Editing a nanobody against a Bacillus cytosolic protein

Our target is a cytosolic protein from Bacillus, or possibly one domain of it: MSVIHDQFDAISIRNVHRQLKEIQMIATTNRCIDWELASALDHVTRAAGMLCNVIEEHLDGTRSDVDALYYIEEKLSAALSMAKKIDNRREPV

Our starting binder is a nanobody, numbered sequentially along its chain: DVQLQASGGGSVQAGGSLRLSCVASQNVFSNGLLGWYRQVPGSQRERVALITDERISYAGSVEGRFTISRDNAKNSIYLQMNNLKPEDSAVYYCRAISIYNYWGQGTQVTVSS

Computed backbone of the complex, before any changes:
Amino acid sequence: MSVIHDQFDAISIRNVHRQLKEIQMIATTNRCIDWELASALDHVTRAAGMLCNVIEEHLDGTRSDVDALYYIEEKLSAALSMAKKIDNRREPV
Amino acid sequence: DVQLQASGGGSVQAGGSLRLSCVASQNVFSNGLLGWYRQVPGSQRERVALITDERISYAGSVEGRFTISRDNAKNSIYLQMNNLKPEDSAVYYCRAISIYNYWGQGTQVTVSS
């Protein structure tokens, strides 16, 4: 029995996934307020959503796709880039 | 509710071409992992082609013959299938991953020898 089945249940993961979707929708709807912060949040929620997909597929007995890790890394790299731009907007030296 | 509608399937002789389309009811393709899969009865769905913002990949059996593309303005992805072979016969499904994992209804492709 896998560690994932011991620590996660499908109902809880679906609820986490739903919350991530709500956060992502709010971020994309409000890009005009602070587009860099909204973009960072969008990318982070998409990476976390893909992790939820992998966990849900494992719980279902469906084989995970190795492309999921590449996608997660792609999204987090983009989010980190935006976070660095926000950090550079701090008070002048 | 997001709906993916796949179309463009049909019957064609070996060596022919088909172009599949998949249209989303909402903008779910931007920043996503998108692709085409296929399934013959009694087998698991197999990956045919994937596209992200930075990368395209193909199954080895279709590389050089199939081309995936995306048009975010039309909420669509496409699969151009050239030099079709009988072993390409399957139900083809489009897939879009953003926060949720969305699947289209399949479109049948039948290639006669």

Every structure and binding effect here is a computed estimate, untested by experiment.

The nanobody sits against a largely helical surface. From CDR3, I99 and Y100 lie around the target's H17 and K21, while I97 rests on its M50. CDR1 meets the target's R46, Y71 and K75, and CDR2 faces its Y70, E74 and K75. We compare each variant with the reference, the best design so far.

Are D53H and Y102Q together favourable or unfavourable for binding? Unfavourable, by prediction. In CDR2, D53 forms a salt bridge with the target's K75, though near the like-charged E74; Y102 in CDR3 only grazes the target's K21. Losing the bridge may matter, but the variant has no reliable pose, and the edits cannot be separated.

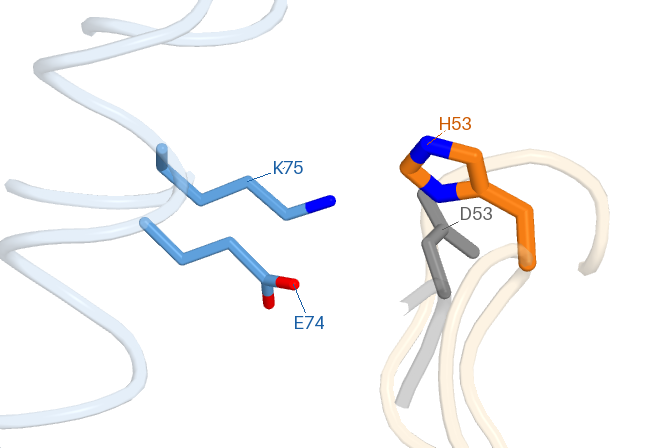
D53H beside the target's E74 and K75, with the old side chain gray, the new one orange and target residues blue. The close-ups each come from a single predicted structure, whose polar contacts are dashed; the text follows the consensus of the predictions, so the two can differ.

Is binding gained or reduced with N31V and R55Y? Reduced, the model suggests. N31 in CDR1 lies against the target's R46, with backbone hydrogen bonds to its Y71 and K75, while R55 in CDR2 rests on its Y70. Valine puts a nonpolar group among charges, a possible cost, though the new placement is uncertain.

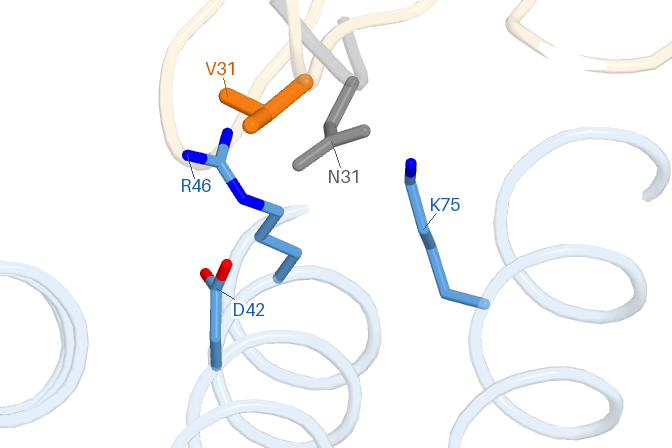
N31V with the target's D42, R46 and K75.

Do R55M and R95P affect how the binder binds? They seem to: predicted binding weakens. Proline removes the salt bridge from CDR3's R95 to the target's E57 and constrains the backbone. Methionine could in principle still cover the target's Y70, but we have no dependable pose to check.

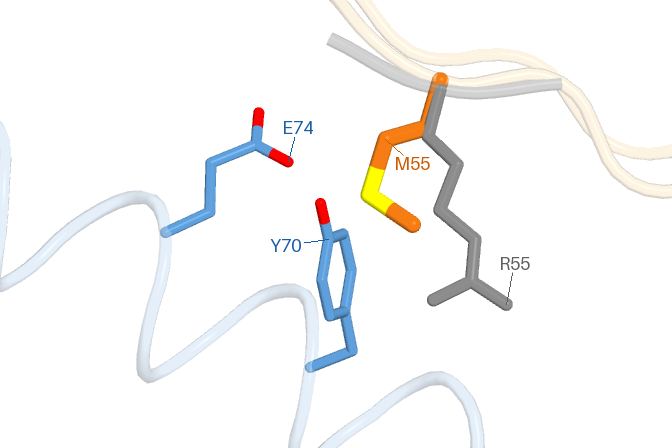
R55M, laid onto the earlier design's pose, with the target's Y70 and E74.

Does the N31W variant bind more tightly than the reference? No; binding is predicted to be weaker. Here position 31 changes alone. Its new contacts are unresolved, but a bulky indole plausibly suits the space by the target's R46 and K75 less well than a small polar amide.

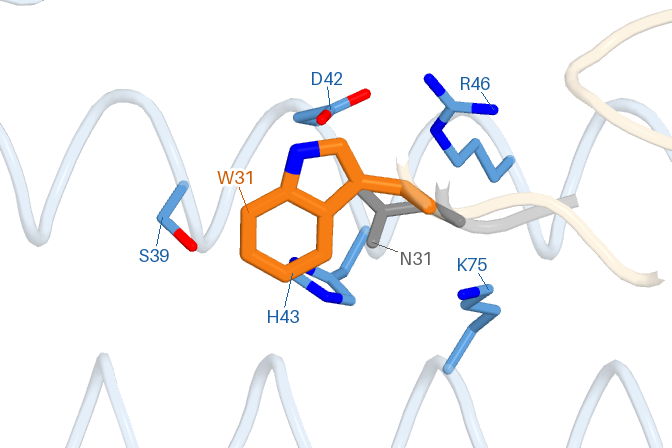
N31W with the target's S39, D42, H43, R46 and K75.

Would you class I99R as affinity-enhancing, affinity-reducing or neutral? Neutral, as computed. I99 nestles among the target's L20, K21, Q24, T45 and R46, its backbone bonding to H17. Arginine's long stem might replace some of that packing, but with no settled pose the tie is unexplained. We keep isoleucine.

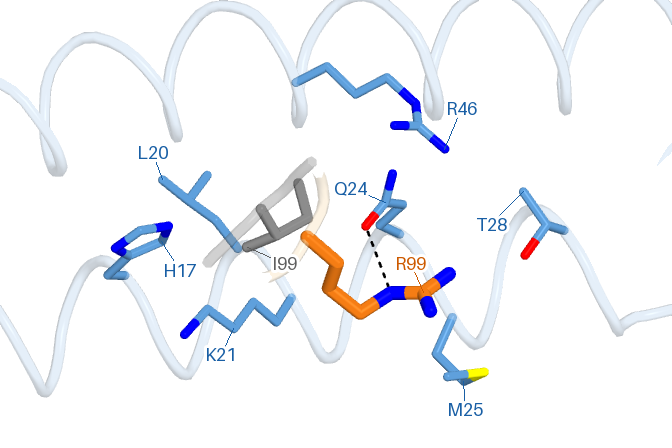
I99R with the target's H17, L20, K21, Q24, M25, T28 and R46.

What's the verdict on S98R? Unfavourable, with weaker predicted binding. S98 in CDR3 just brushes the target's R46. Arginine could bring like charges together, although the model cannot place this variant with confidence.

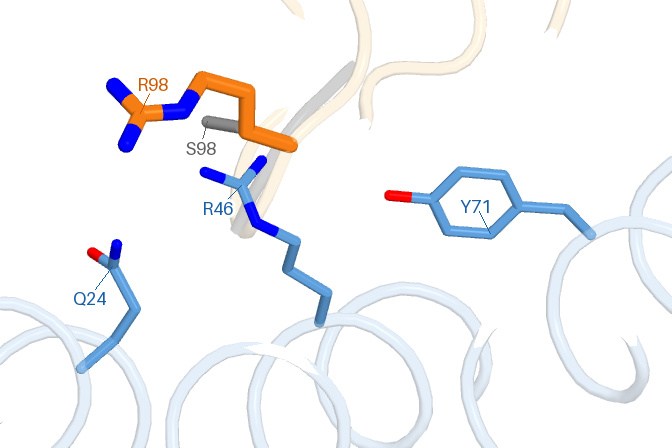
S98R with the target's Q24, R46 and Y71.

Is the pair N31M and G32R favourable or unfavourable? The prediction is unfavourable. Beside N31 in CDR1, G32 makes only glancing contact with the target's R46 and Y71. Arginine adds bulk and positive charge there, while methionine removes the neighbouring amide. Either could hurt; no clear pose emerges.

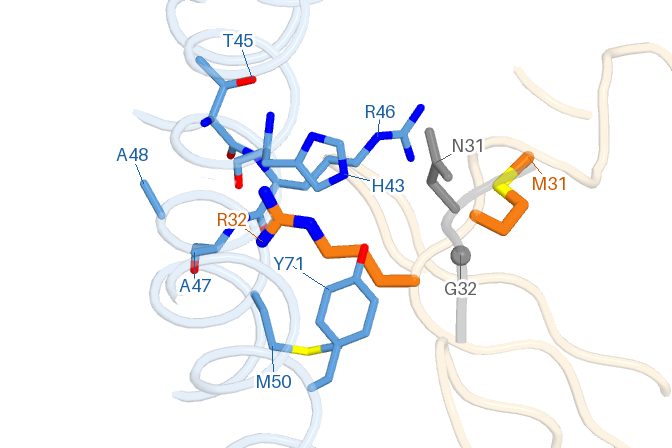
G32R and N31M, laid onto the earlier design's pose, with the target's H43, T45, R46, A47, A48, M50 and Y71.

Do we gain or lose binding with L33N, E54T and S98R? Neither; modelled binding is about unchanged, though the pose shifts. CDR1's position 33 gives up the target's M50, keeps Y71 and hydrogen-bonds to E74 and K75. In CDR2, T54 removes an acid from beside the target's E74. R98 sits near the target's R46 but bonds through its backbone to Y71. The other edits may offset the cost S98R shows alone. The reference stays.

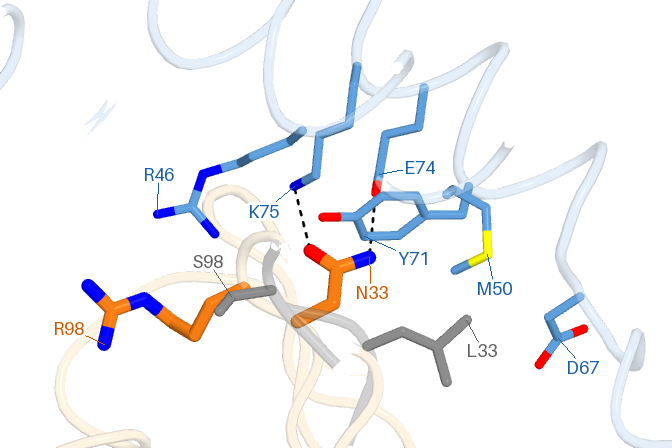
L33N and S98R with the target's R46, M50, D67, Y71, E74 and K75.

Does I97Y make a difference to binding? It seems to: predicted binding improves greatly. Isoleucine packs only against the target's M50. Tyrosine spreads over G49, M50 and Y71 and hydrogen-bonds to the backbone of R46 and M50, suggesting that it fills this helical surface better. The binder's framework R47 also gains a salt bridge to the target's D67. This becomes the reference.

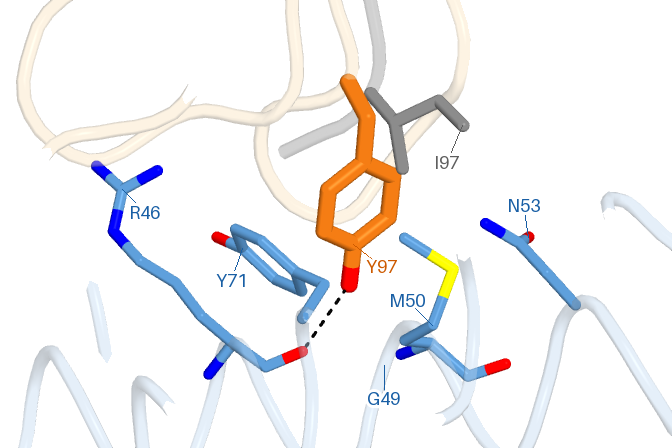
I97Y with the target's R46, G49, M50, N53 and Y71.

With S57K, Y97H and S98D, is binding tighter than in the reference? No; it is predicted to be much weaker. S57 in CDR2 hardly reaches the target's D67, and S98 now hydrogen-bonds to its R46. Histidine offers a smaller, more polar ring than Y97 and may cover the target's M50 poorly, but three edits and an unresolved pose leave the cause open.

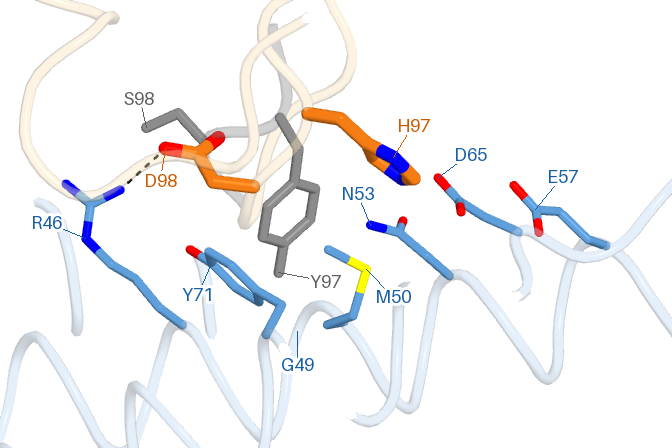
Y97H and S98D with the target's R46, G49, M50, N53, E57, D65 and Y71.

Is the T52N, E54R variant affinity-enhancing, affinity-reducing or neutral? Strongly affinity-reducing, by prediction. Locally CDR2 looks fine: N52 retains threonine's hydrogen bond to the target's E74, and R54 turns repulsion from E74 into a salt bridge. Meanwhile the binder's Y97 leaves the target's G49 and its backbone bonds for N53 and E57. These contacts do not clearly explain so large a drop.

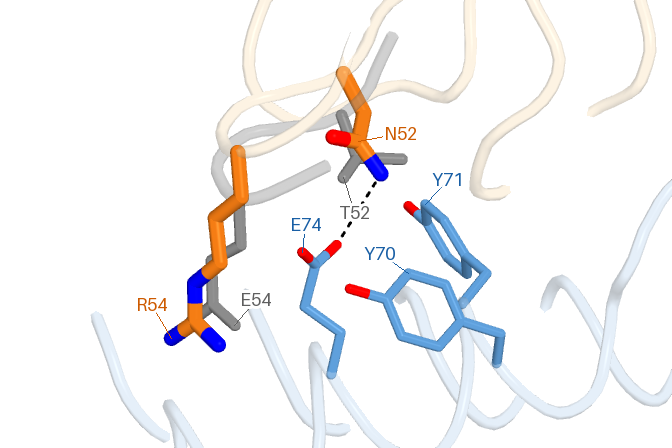
E54R and T52N with the target's Y70, Y71 and E74.

What's the verdict on N31D with I99W? Very favourable: computed binding improves greatly, with a shifted pose. Where asparagine offered hydrogen bonds, D31 forms salt bridges with the target's R46 and K75, and it still bonds to Y71. W99 keeps the backbone bond to the target's H17 and extends isoleucine's packing to H17, L20 and G49. Matched charge and fuller packing could both contribute, and both edits enter the reference.

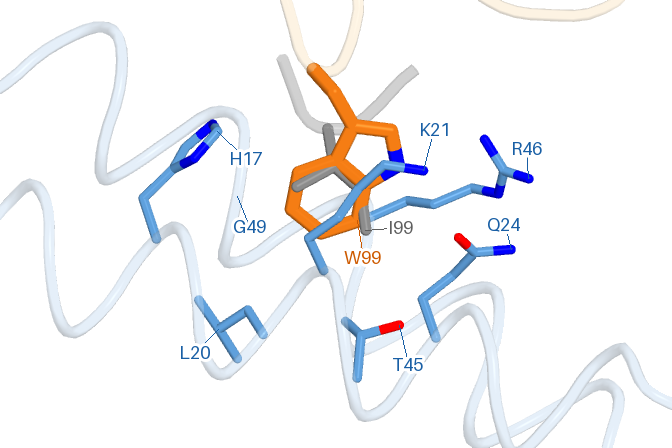
I99W with the target's H17, L20, K21, Q24, T45, R46 and G49.

Is Y97L favourable or unfavourable for binding? Neither; it looks neutral in the model. By now Y97 lies on the target's M50 and N53 and hydrogen-bonds to E57. Leucine keeps the packing without that bond, while the binder's R47 switches its salt bridge from the target's D67 to D65. In this pose the hydroxyl seems dispensable, but Y97 stays.

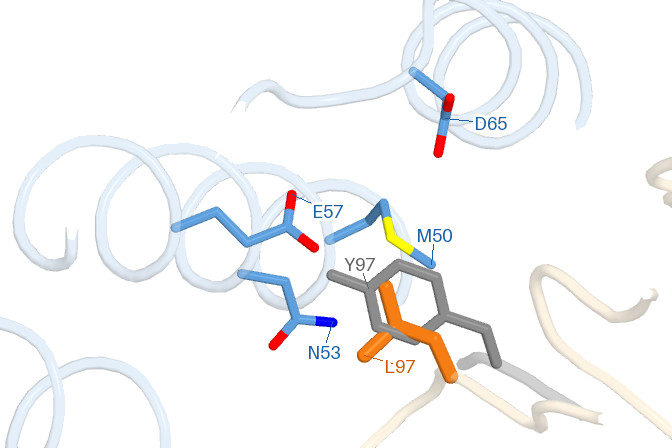
Y97L with the target's M50, N53, E57 and D65.

Is binding gained or reduced with R55S and Y97R? Sharply reduced, according to the prediction. S55 stays on the target's Y70, trading a salt bridge to E74 for hydrogen bonds to both. R97 pairs with the target's E57 and D65 but no longer packs on N53. The binder's D31, W99 and Y100 each lose some packing too, which the new salt bridges apparently cannot repay.

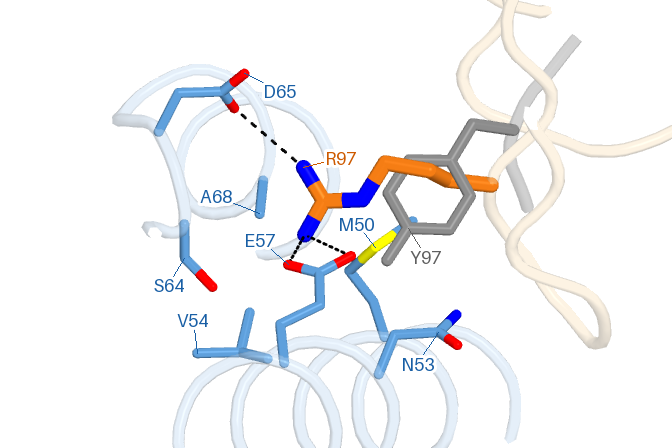
Y97R with the target's M50, N53, V54, E57, S64, D65 and A68.

Do D31E and R55H affect binding? They don't appear to, in the calculation. E31 preserves the salt bridges to the target's R46 and K75, so either acid seems to fit. H55 still rests on the target's Y70, with a backbone bond to E74 replacing the salt bridge. We keep the reference.

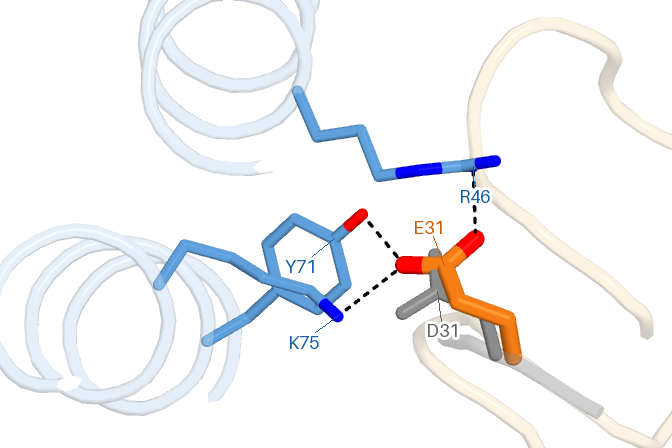
D31E with the target's R46, Y71 and K75.

Does the L33K variant bind more tightly than the reference? No; we expect far weaker binding. L33 is now tucked against the target's D67, A68 and Y71. Despite that nearby acid, a long charged side chain may be hard to accommodate, whereas neutral asparagine was tolerated in an earlier combination. No trustworthy pose is available to confirm this.

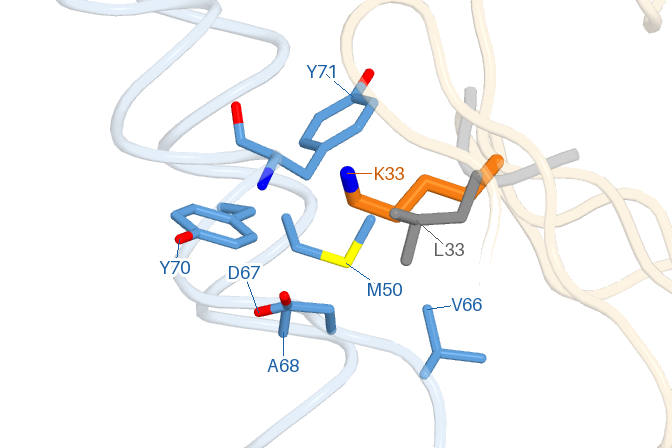
L33K with the target's M50, V66, D67, A68, Y70 and Y71.

How would you classify E54R, R55L and S57K together: affinity-enhancing, affinity-reducing or neutral? Affinity-enhancing, as modelled. R54 removes the like-charge pairing with the target's E74, still packs against it and hydrogen-bonds to S77. L55 gives up the salt bridge to E74 but stays on the target's Y70, joined by K57, where serine had no steady contact. Better coverage of that ring may help. E54R and S57K each appeared earlier in losing combinations, so the credit belongs to the set, which we keep.

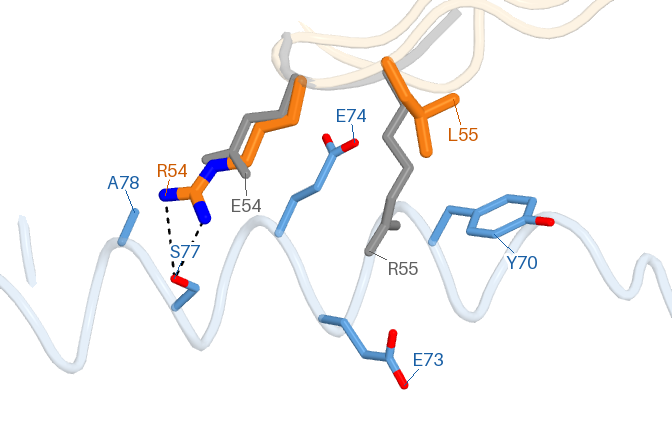
R55L and E54R with the target's Y70, E73, E74, S77 and A78.

The best design overall carries N31D, E54R, R55L, S57K, I97Y and I99W, and has a confidently modelled interface and far better predicted binding than the start: DVQLQASGGGSVQAGGSLRLSCVASQNVFSDGLLGWYRQVPGSQRERVALITDRLIKYAGSVEGRFTISRDNAKNSIYLQMNNLKPEDSAVYYCRAYSWYNYWGQGTQVTVSS

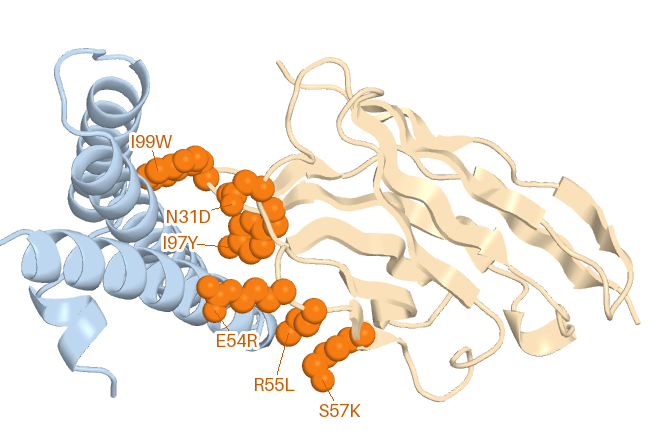
The whole final complex, with the target pale blue, the binder pale orange and side chains that differ from the start as orange spheres.

So what does this target want? The predictions favor an acid at binder position 31, facing the target's R46 and K75, with D53 also pairing with K75. They favor tryptophan at 99, spanning the target's H17, L20, K21, Q24, T45, R46 and G49, with Y100 alongside. Position 97 suits tyrosine or, in the later pose, leucine over the target's M50 and N53; tyrosine is the only gain shown by an edit made alone.

Around the target's D67, Y70 and E74, the favored binder keeps L33 and T52 and combines R54, L55 and K57, while its R47 and R95 pair with the target's D67 and D65. The predictions argue against tryptophan at 31, lysine at 33 and arginine alone at 98. More tentatively, since other edits came along, they discourage other nonpolar residues at 31, histidine or arginine at 97, and trading packing for extra salt bridges.